# Mutating a minibinder against a HigA antidote protein

The starting design is an 82-residue helical minibinder that lays its first two helices against a HigA-family addiction module antidote protein from Desulfobulbales. All structures and binding outcomes here come from computational prediction, not experiment.

Target sequence: MGAMHNPPHPGEIIKEDVLEAEGISVTEASRQLGVSRVTLSRLLNGKSGISVDMALRLSQWLGTTPELWLRMQDSCDLWQAGKTKRPKVKPLQSRETTSSPS

Starting binder: SRFKEGSPEFDAAEDLFYAMVKIALHLHGTGEALKEMKEAFKRFKKRIKRSYPDYDEEMEEALEVIFEEVKEEIEEEIKAAQ

Predicted complex (target, then binder):
Amino acid sequence: MGAMHNPPHPGEIIKEDVLEAEGISVTEASRQLGVSRVTLSRLLNGKSGISVDMALRLSQWLGTTPELWLRMQDSCDLWQAGKTKRPKVKPLQSRETTSSPS
Amino acid sequence: SRFKEGSPEFDAAEDLFYAMVKIALHLHGTGEALKEMKEAFKRFKKRIKRSYPDYDEEMEEALEVIFEEVKEEIEEEIKAAQ
């Protein structure tokens, strides 16, 4: 379950804190990242998530760890998934001898 | 309540702010790190207010704690890199 309420999509961070803040076009950013403009545009607009490959590229580009990007993506995924009801799942019961009576 | 130190929400918000600071320092260097952190914190607070429309003074105090904790971590990282 995600920890934040309505957390920012990682694409929003890149769009606002990097591209807009530094005046970098999507075209130039995609060129530097080595991805297609379409791929980057989808990420910036929240239409796709951050893959492991993209997290690795972003970490080199922006001096972060790739884990920071993946955690932001997980937060968004968990929050979005939390909007949908799911069948209840019981805790695993077959864990060996939950406790040895000793 | 919300953003209590040690809570999952606090940790996630701290992680977000830390990421924003690392990006800012990568782009602008560490020569004026405190200035960069303060500017990033303003953007971070705006972002938290978008996520939490019921933002209040207790949350603001929690965000100030986040600032100080990230500042300490960043200062250690800068010192270690020298």

On binder helix 1, Leu16, Ala19 and Ile23 meet a nonpolar surface that includes the target's Ile13, Leu68 and Trp69. On helix 2, Arg43, Arg47 and Arg50 face the target's acidic Glu12, Glu16 and Asp17.

Every mutation is in the binder. Each candidate is built from and compared with the baseline, the best design so far.

## 1. Positions 27 and 52

Problem: What happens on changing Leu27 to Phe and Tyr52 to Asn?

Solution: The pair is predicted to weaken binding. In helix 1, Phe27 keeps the contact with target Glu22 and adds Val18, Ile24 and Leu62. In the loop after helix 2, Asn52 only grazes the target, losing tyrosine's hydrogen bond to the His5 backbone. Binder Ser51 also loses its backbone bond. These losses may outweigh the added packing.

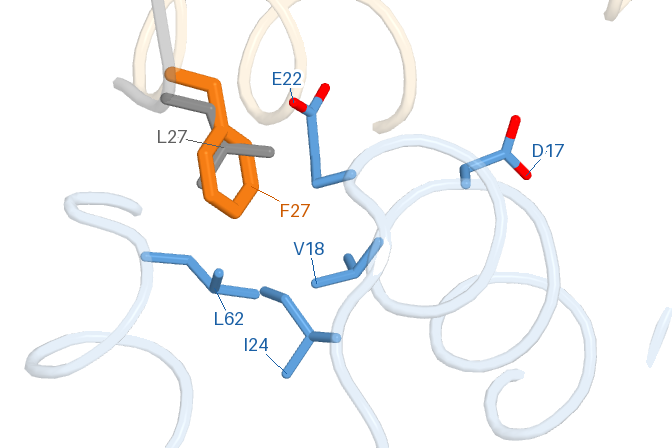
Leu27 to Phe near target Val18, Glu22, Ile24 and Leu62, with the old side chain gray, the new one orange and target residues blue. Throughout, dashed lines are the polar contacts of just the one model drawn; a bond that most other predictions lack is treated as absent in the text.

## 2. Position 51

Problem: How does Ser51 to Ala, in helix 2, fare?

Solution: It underperforms in silico. Alanine touches target Asn6 but lacks the hydroxyl that hydrogen-bonded to its backbone, suggesting that this bond helps secure the target's N-terminal loop.

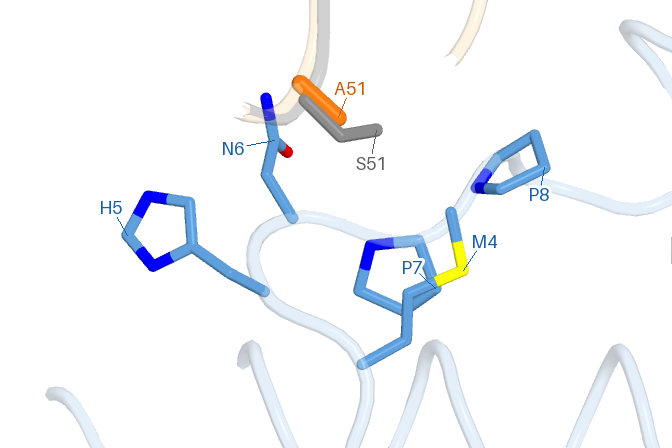
Ser51 to Ala beside target His5, Asn6 and Pro7.

## 3. Position 16

Problem: What does Leu16 to Asn do in helix 1?

Solution: It is predicted to strengthen binding and becomes the baseline. Leucine touched target Pro8 and Ile13, while asparagine here touches only Ile13. Binder Met20 now reaches target Ile13 and Asp17, and binder Ile23 reaches Val18, although binder Arg47 loses its salt bridge to Glu12. The helix may be seating better.

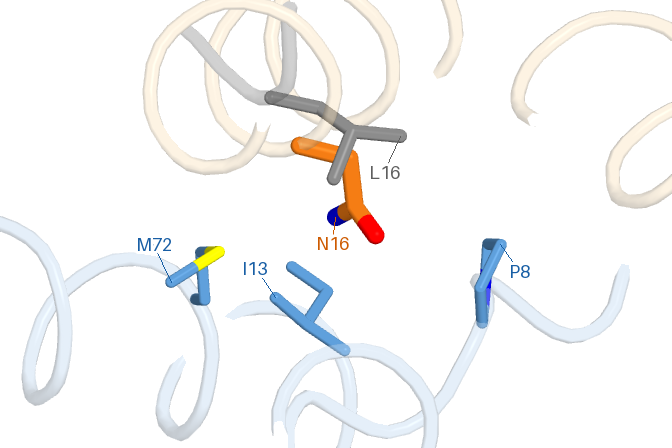
Leu16 to Asn near target Pro8, Ile13 and Met72.

## 4. Position 1

Problem: What follows from Ser1 to Ala at the N-terminus?

Solution: The mutation is predicted to be neutral and is not kept. Neither residue makes lasting contact with the target, so the hydroxyl probably has little to contribute.

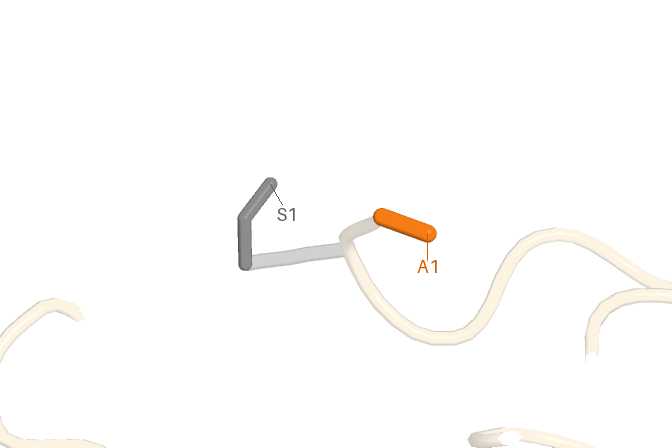
Ser1 to Ala, with the old binder overlaid on the new pose and no target residue nearby.

## 5. Position 9

Problem: How does Glu9 to Pro, early in helix 1, compare?

Solution: It is predicted to be tolerated, with no gain, so the baseline stays. Glutamate's contact with target Met4 disappears and seems dispensable. Proline is generally easiest to accommodate near the start of a helix.

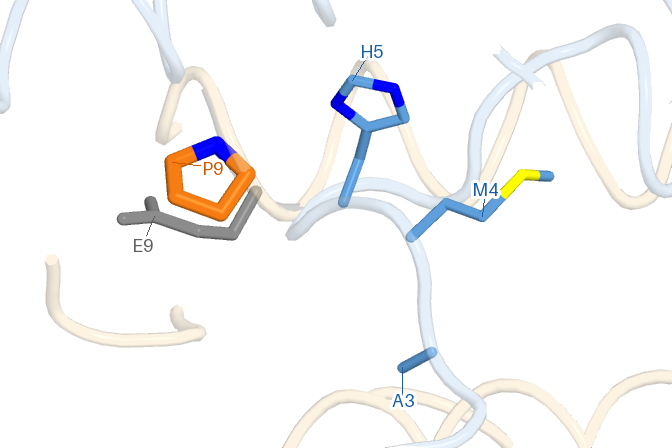
Glu9 to Pro near target Ala3, Met4 and His5.

## 6. Position 46

Problem: What comes of Lys46 to Arg in helix 2?

Solution: The predicted effect is neutral, and Lys46 remains. The positive charge is conserved, and neither side chain steadily engages the target.

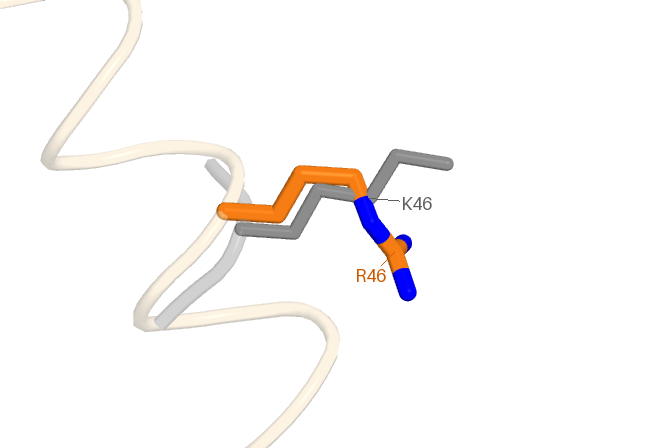
Lys46 to Arg, with no target residue close enough to draw.

## 7. Positions 9 and 23

Problem: What happens with Glu9 to Trp and Ile23 to Phe, both in helix 1?

Solution: Together they are predicted to be highly damaging. Trp9 touches target Pro7 in place of Met4. Phe23 retains isoleucine's contacts with target Val18 and Leu62 but loses Trp69. A flat ring may fit this hollow less well than a branched chain, though the tryptophan could also be responsible.

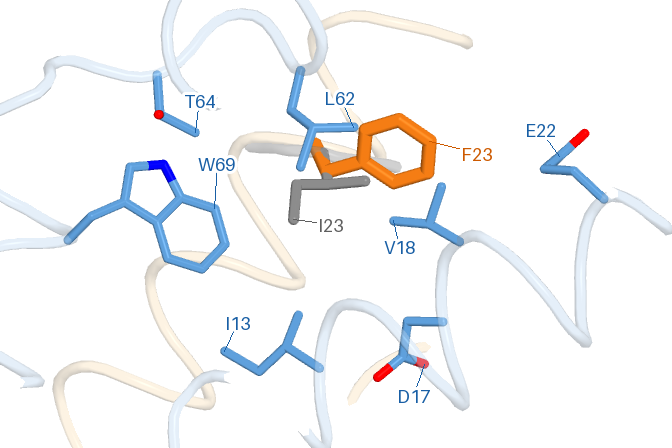
Ile23 to Phe among target Val18, Leu62 and Trp69.

## 8. Position 19

Problem: What is the effect of Ala19 to Ser in helix 1?

Solution: It is predicted to weaken binding sharply. Alanine sat against target Leu68 and Met72, and serine keeps only Leu68. The binder shifts, its Asp15 and Tyr18 leave target Leu68, and the salt bridge from Asp15 to target Arg71 breaks. A hydroxyl is probably costly to bury on this greasy surface.

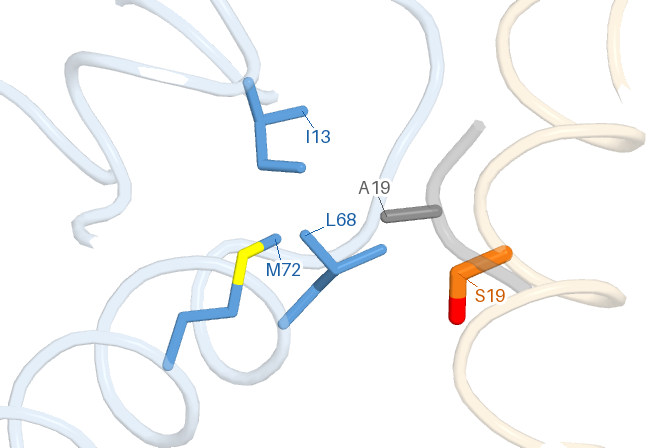
Ala19 to Ser near target Ile13, Leu68 and Met72.

## 9. Positions 3 and 38

Problem: How do Phe3 to Met, in the opening loop, and Lys38 to Glu, in helix 2, perform?

Solution: This candidate outperforms the baseline in silico and replaces it. Neither position holds a steady target contact before or after, so the contacts do not explain the gain.

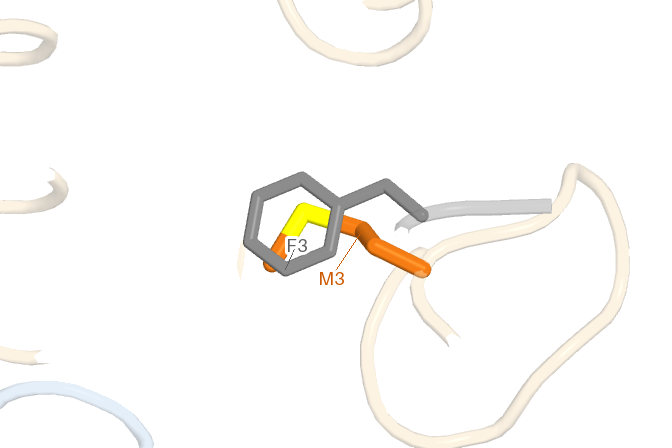
Phe3 to Met, with no target residue within drawing range.

## 10. Positions 16 and 43

Problem: What results from Asn16 to Asp with Arg43 to Gln?

Solution: The combination is predicted to be strongly deleterious, and the binder cannot be placed reliably. In the baseline, Asn16 lies against target Pro8 and Ile13, and Arg43 pairs with target Asp17. Adding a negative charge and removing a positive one plausibly both hurt near the target's acidic patch.

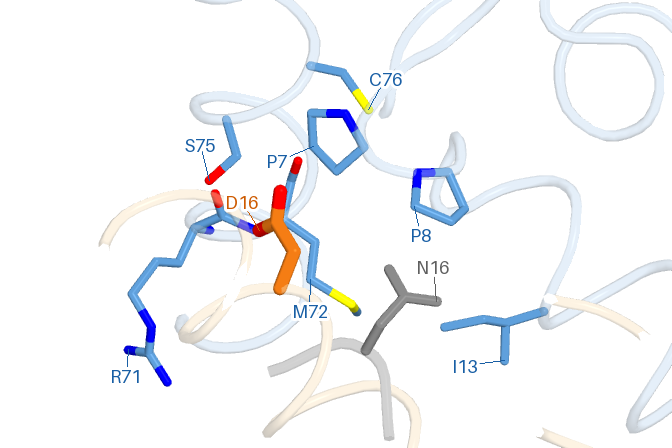
Asn16 to Asp, overlaid on the earlier design's pose, near target Pro8, Ile13 and Met72.

## 11. Positions 47 and 50

Problem: How does helix 2 respond to Arg47 to Tyr and Arg50 to Lys?

Solution: The candidate underperforms badly in silico. Tyr47 still touches target Pro8, but hydrogen bonds replace arginine's salt bridges to Glu16 and Asp17. Lys50 pairs with target Glu12 and loses Glu16. Neutral hydrogen bonds appear to be a poor substitute for charge pairing here.

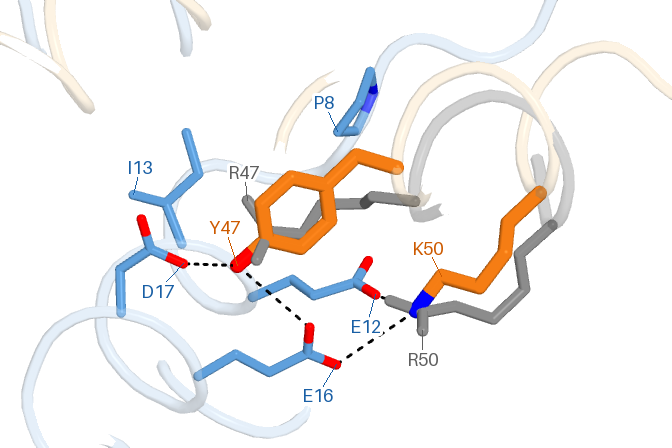
Arg47 to Tyr and Arg50 to Lys facing target Glu12, Glu16 and Asp17.

## 12. Positions 23 and 26

Problem: What do Ile23 to Thr and His26 to Arg do in helix 1?

Solution: They are predicted to be severely damaging, leaving the binder's position uncertain. Threonine offers less nonpolar surface than the isoleucine that met target Val18, Leu62 and Trp69. Arginine may not reproduce histidine's hydrogen bond to the target Trp61 backbone. Either could be responsible.

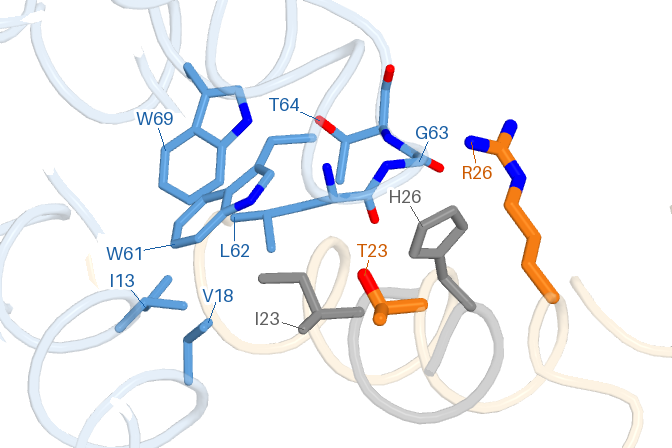
Ile23 to Thr and His26 to Arg, overlaid on the earlier design's pose, near target Val18, Trp61, Leu62 and Trp69.

## 13. Positions 23 and 47

Problem: How does Ile23 to Tyr fare alongside Arg47 to Phe?

Solution: The pair is predicted to weaken binding greatly, and no dependable arrangement emerges. Tyrosine would bring a bulky, polar-tipped ring to the target's hydrophobic hollow, while phenylalanine cannot form arginine's salt bridges with target Glu16 and Asp17. Both mismatches may contribute.

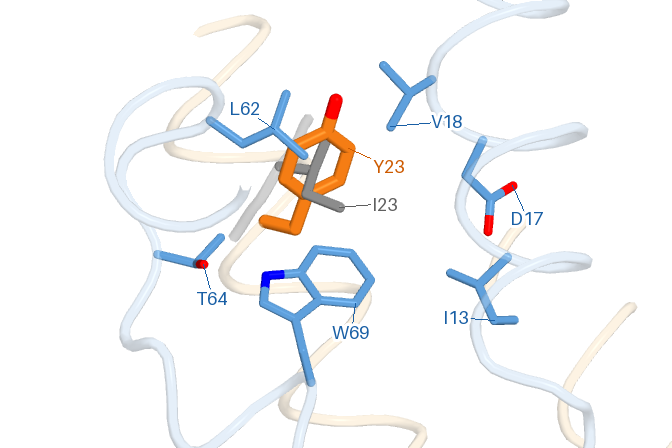
Ile23 to Tyr near target Val18, Leu62 and Trp69.

## 14. Positions 20 and 52

Problem: What follows from Met20 to His and Tyr52 to Asn?

Solution: The predicted result is strongly deleterious. In helix 1, His20 keeps methionine's contact with target Ile13 and gains a hydrogen bond to Asp17. Asn52 touches target Met4 but gives up the packing and hydrogen bond that the baseline tyrosine makes with Asn6. Asn52 also featured in candidate 1, which casts suspicion on it without isolating it.

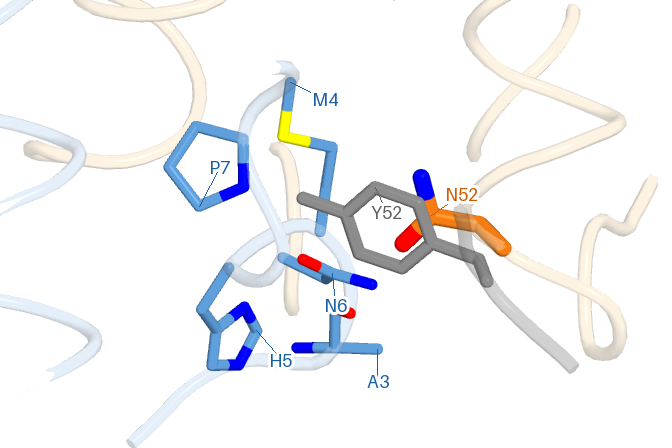
Tyr52 to Asn beside target Met4, His5 and Asn6.

## 15. Position 47

Problem: What does Arg47 to Met do on its own?

Solution: It is predicted to be deleterious. Methionine rests against target Pro8 and Ile13, but the salt bridges to Glu16 and Asp17 are gone. This single mutation suggests that a long side chain is not enough and the charge matters.

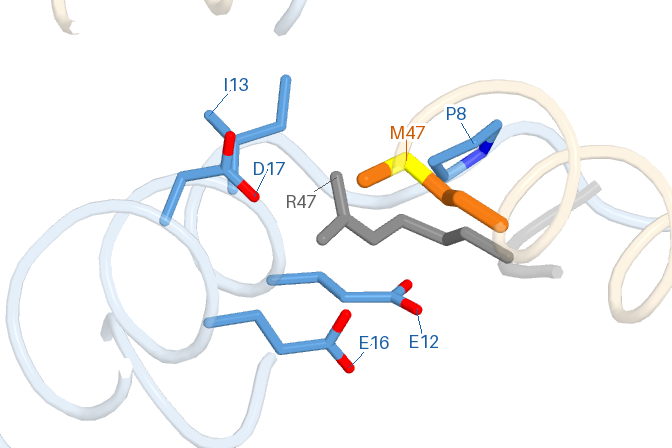
Arg47 to Met near target Pro8, Ile13, Glu16 and Asp17.

## 16. Positions 47 and 50

Problem: How do Arg47 to Gln and Arg50 to Glu compare with the baseline?

Solution: They underperform by a wide margin in silico. Gln47 trades its salt bridges for a hydrogen bond to target Glu16. Glu50 makes no lasting contact and is probably repelled by target Glu12 and Glu16, the arginine's former partners. Binder Met20 and Ile48 also lose touch with target Ile13 and Pro8, respectively.

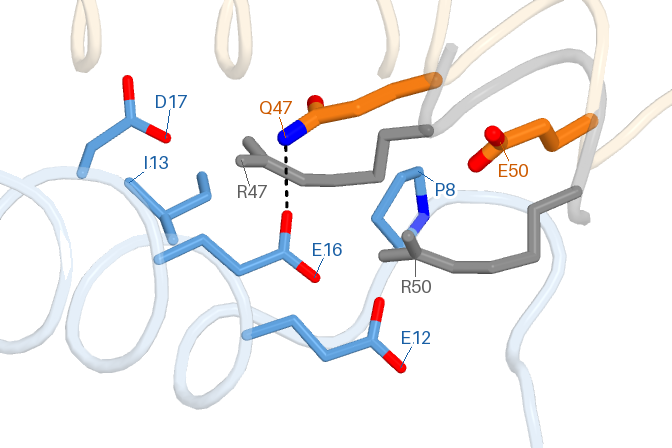
Arg47 to Gln and Arg50 to Glu opposite target Glu12, Glu16 and Asp17.

## 17. Positions 16 and 50

Problem: What comes of Asn16 to Tyr with Arg50 to Leu?

Solution: The pair is predicted to be neutral and is not carried forward. Leu50 loses the salt bridges to target Glu12 and Glu16. Tyr16 keeps target Pro8 and Ile13, adds Met72 and hydrogen-bonds to Glu12. These gains may offset the loss, or Arg50 may simply matter less than Arg47.

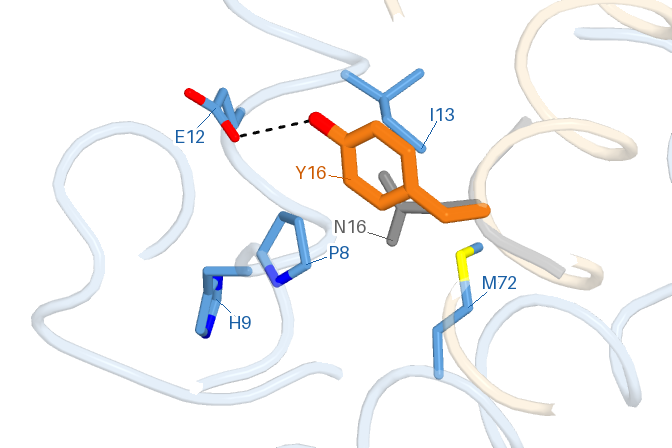
Asn16 to Tyr near target Pro8, Glu12, Ile13 and Met72.

## 18. Positions 16 and 48

Problem: What happens with Asn16 to Leu and, in helix 2, Ile48 to Leu?

Solution: The candidate is predicted to weaken binding. Leu16 exchanges target Ile13 for Met4, and Leu48 moves from target Pro8 to Met4. The binder shifts, its Asp15 and Tyr18 leave target Leu68, and the salt bridge to target Arg71 is lost. This agrees with the preference for Asn16 in candidate 3, though Leu48 may contribute.

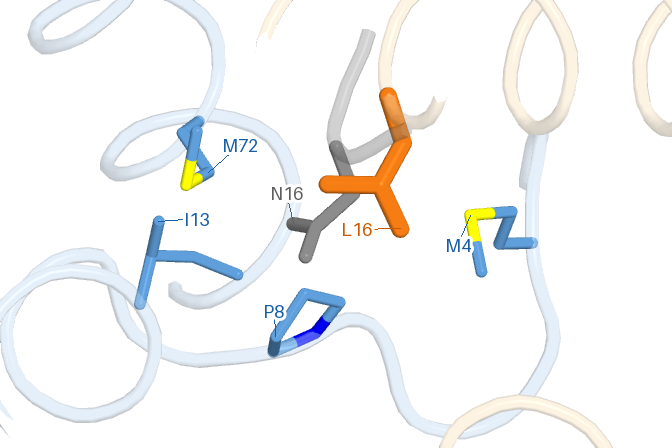
Asn16 to Leu near target Met4, Pro8 and Ile13.

## What the target wants

The best design is candidate 9, which carries Phe3 to Met, Leu16 to Asn and Lys38 to Glu. It outperforms the starting design in silico, and its interface is predicted with confidence.

Final binder: SRMKEGSPEFDAAEDNFYAMVKIALHLHGTGEALKEMEEAFKRFKKRIKRSYPDYDEEMEEALEVIFEEVKEEIEEEIKAAQ

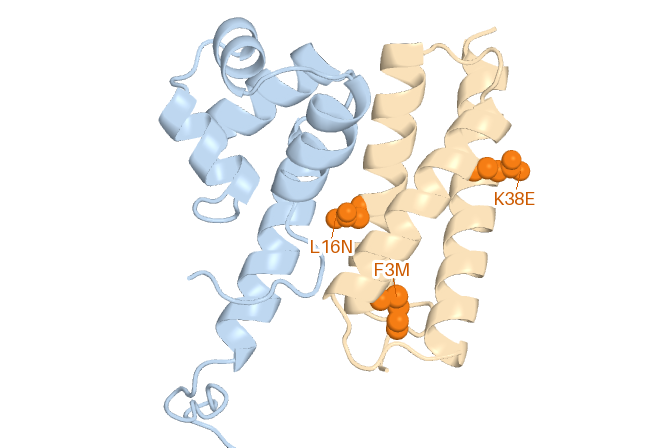
The final complex, with the target pale blue, the binder pale orange and side chains that differ from the start as orange spheres.

On binder helix 1, the predictions favor a small nonpolar Ala19 against target Leu68 and Met72, and a branched Ile23 against target Val18, Leu62 and Trp69. Binder Asp15 and His26 flank them, bonding to target Arg71 and the Trp61 backbone. At binder position 16, Asn is preferred to Leu, and Tyr is tolerated alongside Leu50.

On helix 2, they favor positive charge facing target Glu12, Glu16 and Asp17. The evidence is clearest for binder Arg47, since Arg43 and Arg50 change only in combinations. Along the target's N-terminal loop, they favor the binder's hydrogen-bonding Ser51 and probably Tyr52.

The predictions argue against a hydroxyl at binder position 19 and an uncharged residue at 47. More tentatively, they discourage aromatic or polar side chains at 23, Asn at 52, and negative charge at 16 or 50.